The starting design is a 68-residue minibinder with three helices, set against a bacterial ISL3 family transposase. The target sequence may represent a single domain of that protein.

Target sequence: MNEQRKVEQKSHAEKLKKNWRFLLKNRANINHYEYKTWKSFRAPKYPFLTEAMMIDRLLSFSTPLKEAYPVFHELVEAFRDKDPDLLFSLLAELPETLDEGFREKLQNLLIYEEGIGNAMIYPYSNGKIEAKNTHIKTMKRVSYGFKSFENMKIRIFLTNQLIKVR

Starting binder sequence: QDILEIFREIFKELYRIIMGDDDDDDFDEDFEDLLFDDDDGDPDYAVIILQLFTPFLELIIREIFSSR

Computed backbone of the complex, before any changes:
Amino acid sequence: MNEQRKVEQKSHAEKLKKNWRFLLKNRANINHYEYKTWKSFRAPKYPFLTEAMMIDRLLSFSTPLKEAYPVFHELVEAFRDKDPDLLFSLLAELPETLDEGFREKLQNLLIYEEGIGNAMIYPYSNGKIEAKNTHIKTMKRVSYGFKSFENMKIRIFLTNQLIKVR
Amino acid sequence: QDILEIFREIFKELYRIIMGDDDDDDFDEDFEDLLFDDDDGDPDYAVIILQLFTPFLELIIREIFSSR
């Protein structure tokens, strides 16, 4: 009899559904010190948490998300900081406990972008400015026109189908 | 075609699918917080960052809508 477990999972899914955007928020912008009431966490007692604590609570609802969250943000931060050595190191050392689908798709990014992205991610001293400009133009072409855009369209379509069924 | 506009529309559609269609006002502020509060201003890097976002978004969607 799993009735209480199903109720808890549905409650956790509802909280994730209402607050998922905070999992994507740039960690530099996360508030660690200002407490507020989180009305999306259902009555009768709404928790009084900082934004950081609310995010930690959301992650506690899902082991896959709890493990993926730091990996995702470290990768994004490494790329934003233009640190290809760190980016590739993180991709080579993905924890084995990560959700298999999540890990596999991240590793495919490396393979997928390898032939085109190496000029930008691998700094070549003699042509840094030229390599960066070439890489940016190449990434624009590949990411915009074909693989990234098509993947996002497929994901939106699938999500739309899932919501409509429910 | 502005690449940022395309990804903005994709995120807006995801936002509506997940949140429901009620609060467009919050989307613009949330989107600005996600990718582009950084002073870099390089839209090509934003496109790559969005490709890093896709596996995590898929996982989030799965965890929201999975009953198991």

The binder's third helix lies along a largely hydrophobic surface, where its Leu52, Phe53 and Phe56 meet a patch that includes the target's Leu24, Phe72 and Val76. On the same helix, Glu58 and Arg62 form salt bridges with the target's Lys105 and Asp99. The first helix reaches the target's Trp20 and Phe149, and the second lies by its Arg21 and Leu24.

All structures here are computed, and whether binding rises or falls is a prediction that no experiment has checked. Each variant is compared with its parent, the best design up to that point.

The first variant combines G41L and D42N in the loop before the third helix, and computed binding goes up. Leu41, like the glycine before it, makes no lasting contact. Asn42 settles against the target's Tyr124, whereas the aspartate had no steady partner. Removing a charge from this very acidic stretch may help the loop approach the target, though neither substitution is tested alone. The gain comes despite binder Asp30 losing its salt bridge to target Arg21. This variant becomes the parent.

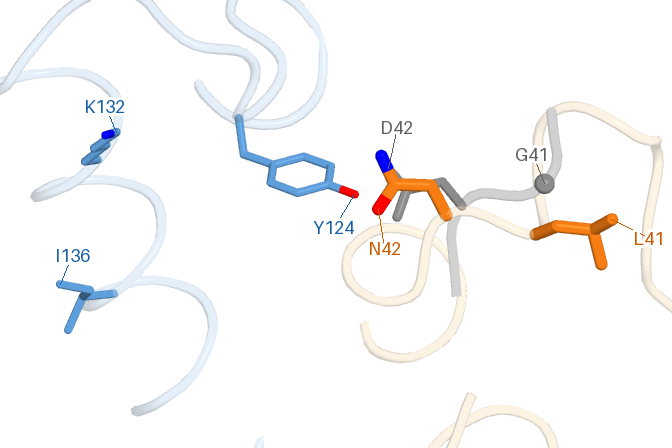
G41L and D42N near target Tyr124, Lys132 and Ile136, with old side chains in gray, new ones in orange and target residues in blue. Each close-up shows one of several predicted models, with close polar atoms joined by dashes; the description keeps to bonds found in a majority of the models.

I10Q with D22N is predicted to be tolerated, leaving binding about level. In the first helix, Gln10 keeps the isoleucine's contact with target Phe149, reaches Phe146 and hydrogen-bonds to Lys153. In the following loop, Asn22 gives up the aspartate's salt bridge to target Lys18. Binder Glu58 also loses its pairing with target Arg155, so gains and losses may cancel. The parent is unchanged.

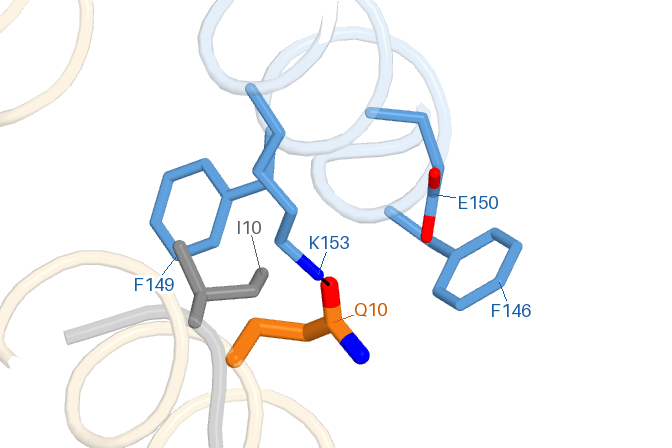
I10Q beside target Phe146, Phe149, Glu150 and Lys153.

With I10E and P55I, the modelled interface improves. Glu10 lets go of target Phe149 and finds no regular partner. Ile55, in the third helix, keeps the proline's contacts with target Phe102, Lys105 and Leu106 and adds Leu109. Isoleucine offers more hydrophobic surface and restores the backbone hydrogen-bond donor that proline lacks, making it the likelier contributor. The binder also resettles, bringing its Met19 against target Trp20 and Arg21, and its Asp30 back to Arg21. Both substitutions are carried forward.

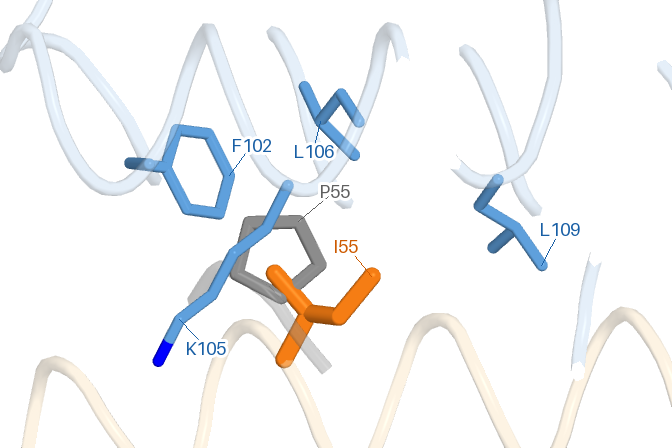
P55I among target Phe102, Lys105, Leu106 and Leu109.

E10Q and D30E together leave computed binding essentially unchanged. Neither glutamate nor glutamine at position 10 holds on to the target here. In the second helix, Glu30 pairs with target Arg21 just as the aspartate does, suggesting that the long, flexible arginine can accommodate either acid. The parent stays.

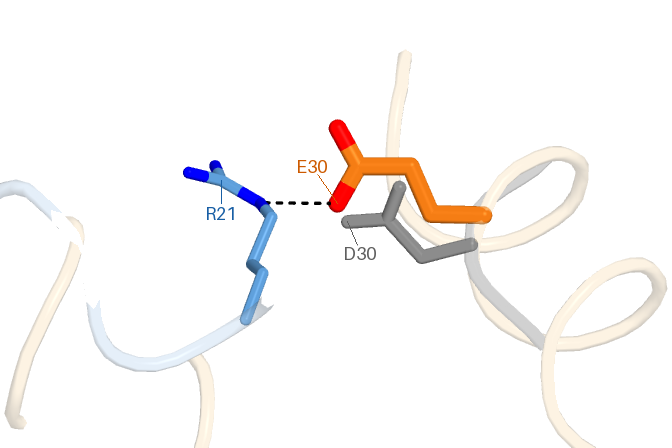
D30E next to target Arg21.

The pairing of Y15F and F56L is predicted to be damaging. Phe15, in the first helix, still rests against target Trp20 but lacks the hydroxyl group, and the tyrosine's hydrogen bond to Arg21 disappears. In the third helix, Leu56 keeps target Leu24, Phe72 and Phe102 but no longer reaches Leu23, Ala68 or Tyr69. Leucine probably underfills a pocket suited to an aromatic ring, although the lost hydrogen bond could also matter. Neither substitution is kept.

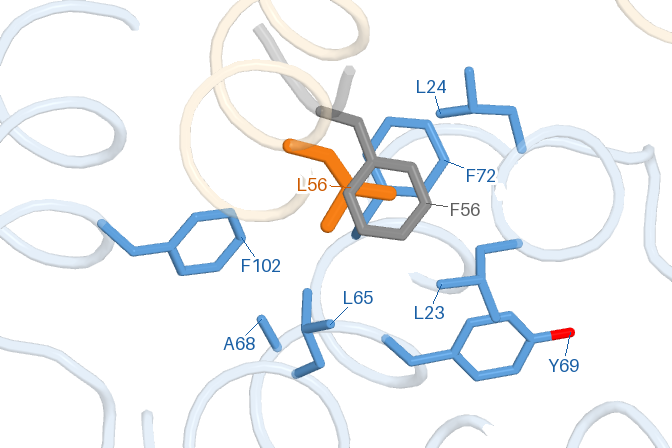
F56L in the pocket formed by target Leu23, Leu24, Leu65, Ala68, Tyr69, Phe72 and Phe102.

Computed binding goes down with I55V and F65A. Valine is one carbon shorter than isoleucine and loses target Leu109, the very contact that Ile55 adds over proline. Near the binder's C-terminus, Phe65 only grazes target Lys17, while Ala65 makes a backbone hydrogen bond to Arg166. The result fits a need for reach at position 55, but the removal of the large ring may contribute too.

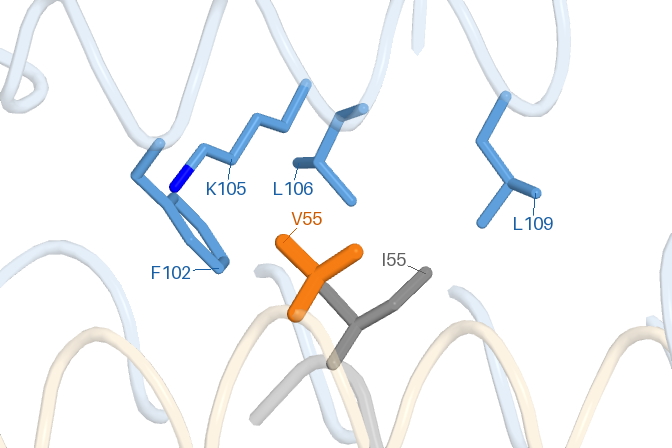
I55V beside target Phe102, Lys105, Leu106 and Leu109.

When D38T is combined with F65K, the modelled interface deteriorates. The loop residue Asp38 only brushes target Asn26 and Arg80, and Thr38 brushes just Arg80. Lys65 has no steady partner. Such faint contacts explain little, but the binder moves, and its Leu34 and Ile60 both leave target Leu24. Both variants that replace Phe65 fare worse, so it may support the binder's shape or placement.

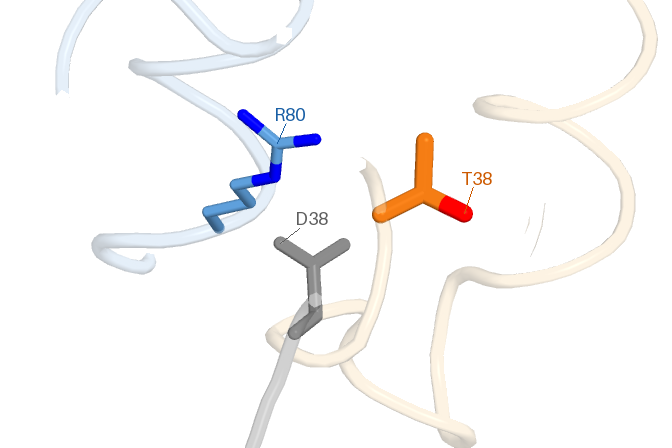
D38T near target Arg80, with the old binder superimposed on the new pose.

Q51L and E63M, both in the third helix, are predicted to be tolerated, with no clear gain. Leu51 loses the glutamine's contact with target Leu109 and only skims Met139, Ser143 and Gly145. Met63 gives up the glutamate's hydrogen bond to target Ser62 but stays against Ser62, Pro64 and Leu65. This site apparently accepts a nonpolar side chain. The parent is retained.

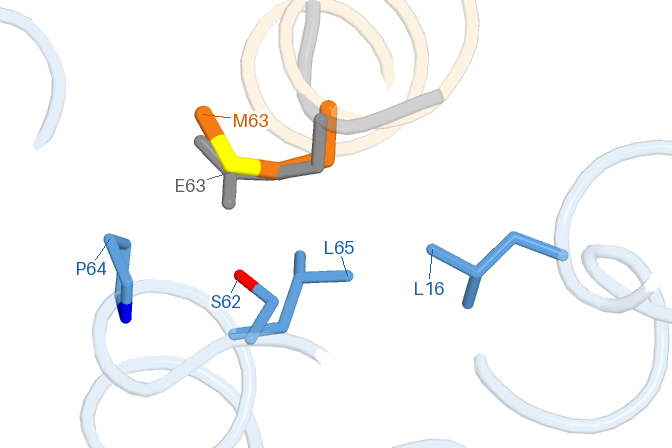
E63M near target Leu16, Ser62, Pro64 and Leu65.

D44V plus T54F lowers computed binding. Neither original residue, both in the third helix, has a steady target contact. Val44 now meets target Thr134 and Thr138, and Phe54 meets Gly145, Phe149 and Met152. However, the binder shifts: its Phe53 leaves target Val76, and its Asp37 loses a hydrogen bond to Asn29. Its Glu10 gains a salt bridge with target Lys153 but also approaches the like-charged Glu150. The new contacts seem to come at the expense of better ones.

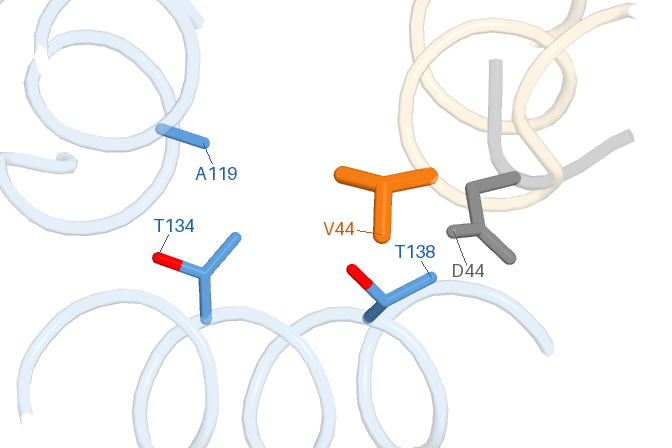
D44V near target Ala119, Thr134 and Thr138, with the old binder overlaid on the new pose.

L57Q with R62I is predicted to be damaging. Leu57 lies against target Trp20, whereas the polar Gln57 sits by Leu24 instead. Ile62 cannot replace the arginine's salt bridge to target Asp99 and makes only glancing contact with Arg155. The third helix thus loses both a hydrophobic contact and a charge pair, and either loss could account for the decline.

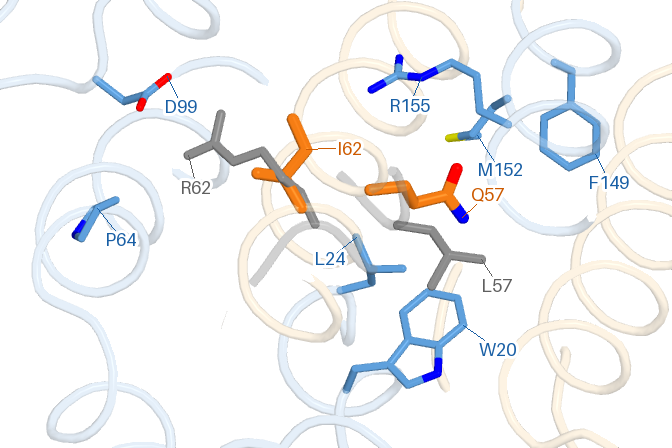
L57Q and R62I with target Trp20, Leu24, Pro64, Asp99, Phe149, Met152 and Arg155.

The modelled interface deteriorates under L34R and I64W. In the second helix, Leu34 covers target Leu24, while Arg34 hardly engages anything beyond a light touch on Asn29. In the third, Trp64 keeps target Lys17 but trades the isoleucine's contact with Leu16 for Ala13. A charge is plausibly a poor match for the first site, and a bulky ring may fit the second badly.

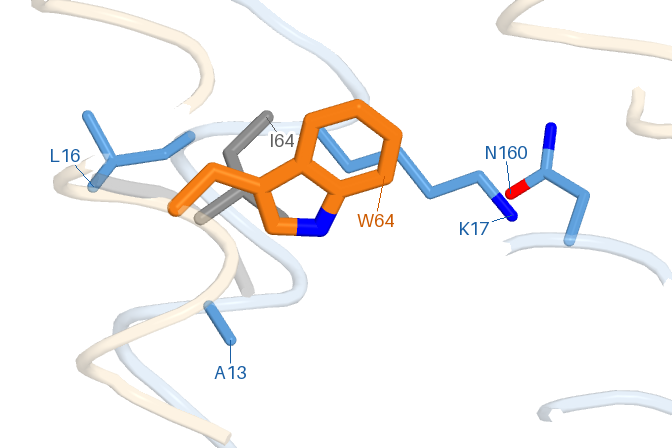
I64W near target Ala13, Leu16, Lys17 and Asn160.

For F11E and R62F, computed binding goes down. Phe11, in the first helix, is only just in contact with target Leu24, and Glu11 is similarly marginal at Arg21. Phe62 abandons the salt bridge to target Asp99 and gains nothing steady. That loss is the most visible cost, though a charge in place of Phe11 might also disturb how the binder's own helices fit together.

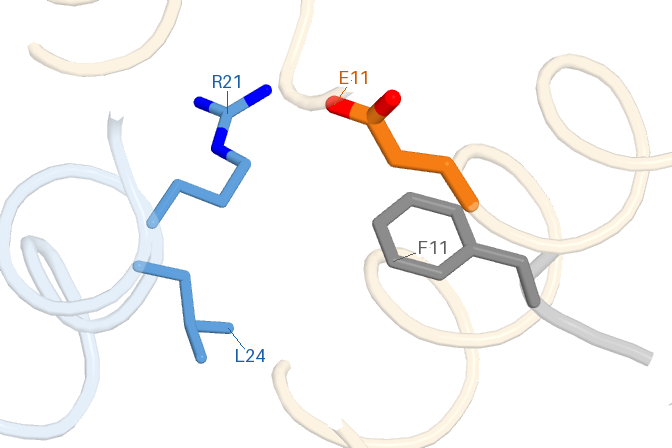
F11E near target Arg21 and Leu24.

E63I together with I64V is predicted to be advantageous. Ile63 stays against target Ser62 and Leu65, without the glutamate's hydrogen bond or its contact with Pro64. The smaller Val64 retains target Leu16 and Lys17. As the binder adjusts, its Phe11 settles onto target Trp20 and Leu24, and its Ile18 onto Lys17, although its Leu59 and Ile60 lose some contacts.

Since methionine at position 63 came with no gain, removing the charge is probably not the whole explanation. Compact side chains at the end of this helix may let the first helix sit better. This variant becomes the new parent.

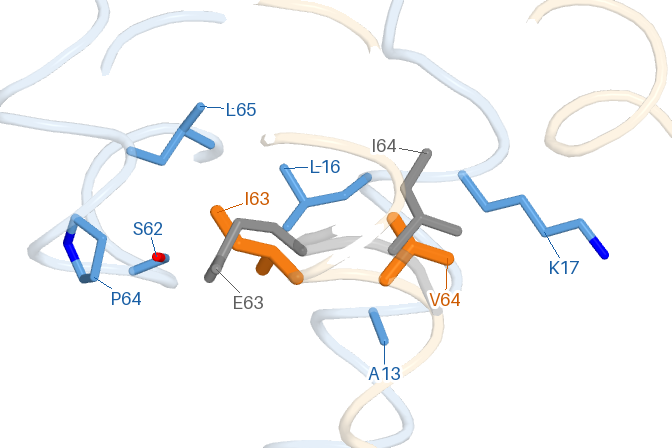
E63I and I64V beside target Ala13, Leu16, Lys17, Ser62, Pro64 and Leu65.

With L52M and L57F, computed binding falls sharply. Leu52 nestles among target Phe72, Leu75, Val76, Phe79 and Leu109, and the unbranched Met52 loses Leu75 and Leu109. Phe57 keeps target Trp20 and adds Met152, but the binder is displaced, and its Leu34 leaves Trp20 and its Ile49 leaves Val76. Both substitutions preserve hydrophobicity, so the large drop suggests that shape matters at one or both sites.

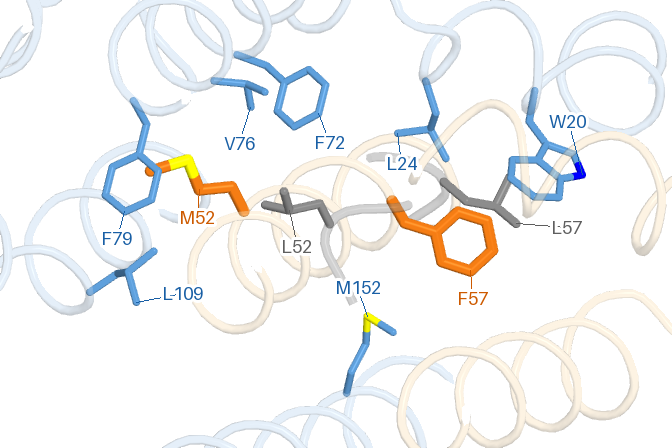
L52M and L57F with target Trp20, Leu24, Phe72, Val76, Phe79, Leu109 and Met152.

Q51M and F53S are predicted to be damaging as a pair. Met51 turns from target Leu109 toward Val142 and Phe146. Ser53 keeps only target Phe72, losing the phenylalanine's contacts with Leu24 and Val76, and the neighbouring binder Leu52 loses Phe79 and Leu109. Because an earlier variant tolerates replacement of Gln51, the small polar serine on a hydrophobic patch is the stronger suspect.

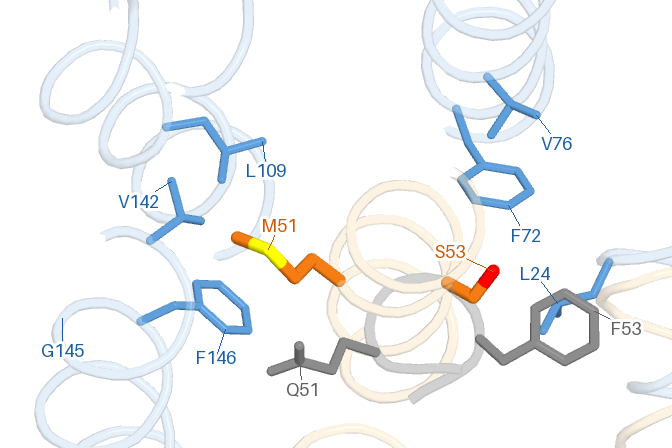
Q51M and F53S near target Leu24, Phe72, Val76, Leu109, Val142, Gly145 and Phe146.

Combining E58D and R62Y makes the modelled interface deteriorate. The shorter Asp58 preserves the salt bridge to target Lys105, though it now lies against Met152 rather than along the lysine. Tyr62 rests on target Arg155 and gives up the pairing with Asp99. Every variant that removes Arg62 fares worse, which points to a useful salt bridge, although each also carries another substitution.

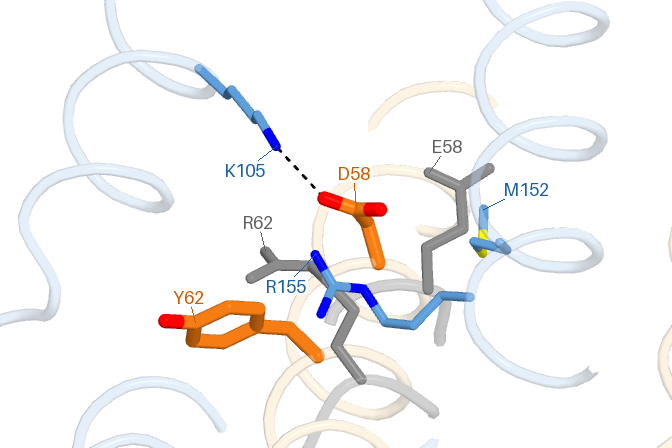
E58D and R62Y near target Lys105, Met152 and Arg155, with the old binder superimposed on the new pose.

The best design overall is the variant that introduces E63I and I64V, and it also inherits G41L, D42N, I10E and P55I. Its predicted binding is far better than that of the starting design, and its interface is modelled with confidence.

Final binder sequence: QDILEIFREEFKELYRIIMGDDDDDDFDEDFEDLLFDDDDLNPDYAVIILQLFTIFLELIIRIVFSSR

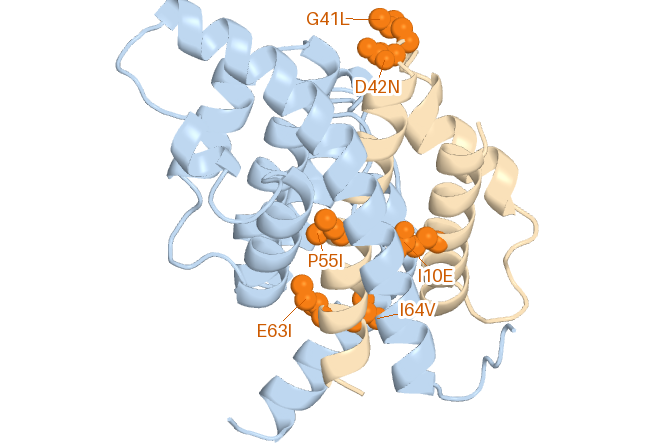
The final complex, with the target in pale blue, the binder in pale orange and side chains that differ from the start as orange spheres.

For this target, the predictions favor a helix with a closely fitted hydrophobic face, bearing in mind that substitutions are only tested in pairs. On the binder, that means leucine at 52 for the pocket around target Leu75 and Phe79, phenylalanines at 53 and 56 around Leu24 and Phe72, and isoleucine at 55 to reach Leu109. Binder Phe11, Tyr15, Met19, Leu34 and Leu57 gather around target Trp20, while compact nonpolar residues at binder positions 63 and 64 suit the site by target Leu65 and Leu16.

At the edges, the predictions favor complementary charges: binder Arg62 opposite target Asp99, Glu58 opposite Lys105, and either acid at position 30 opposite Arg21. They argue against smaller or polar residues on the central face, extra bulk at binder positions 57 and 64, replacement of binder Phe65, and new peripheral hydrophobic contacts that draw the binder away from its main site.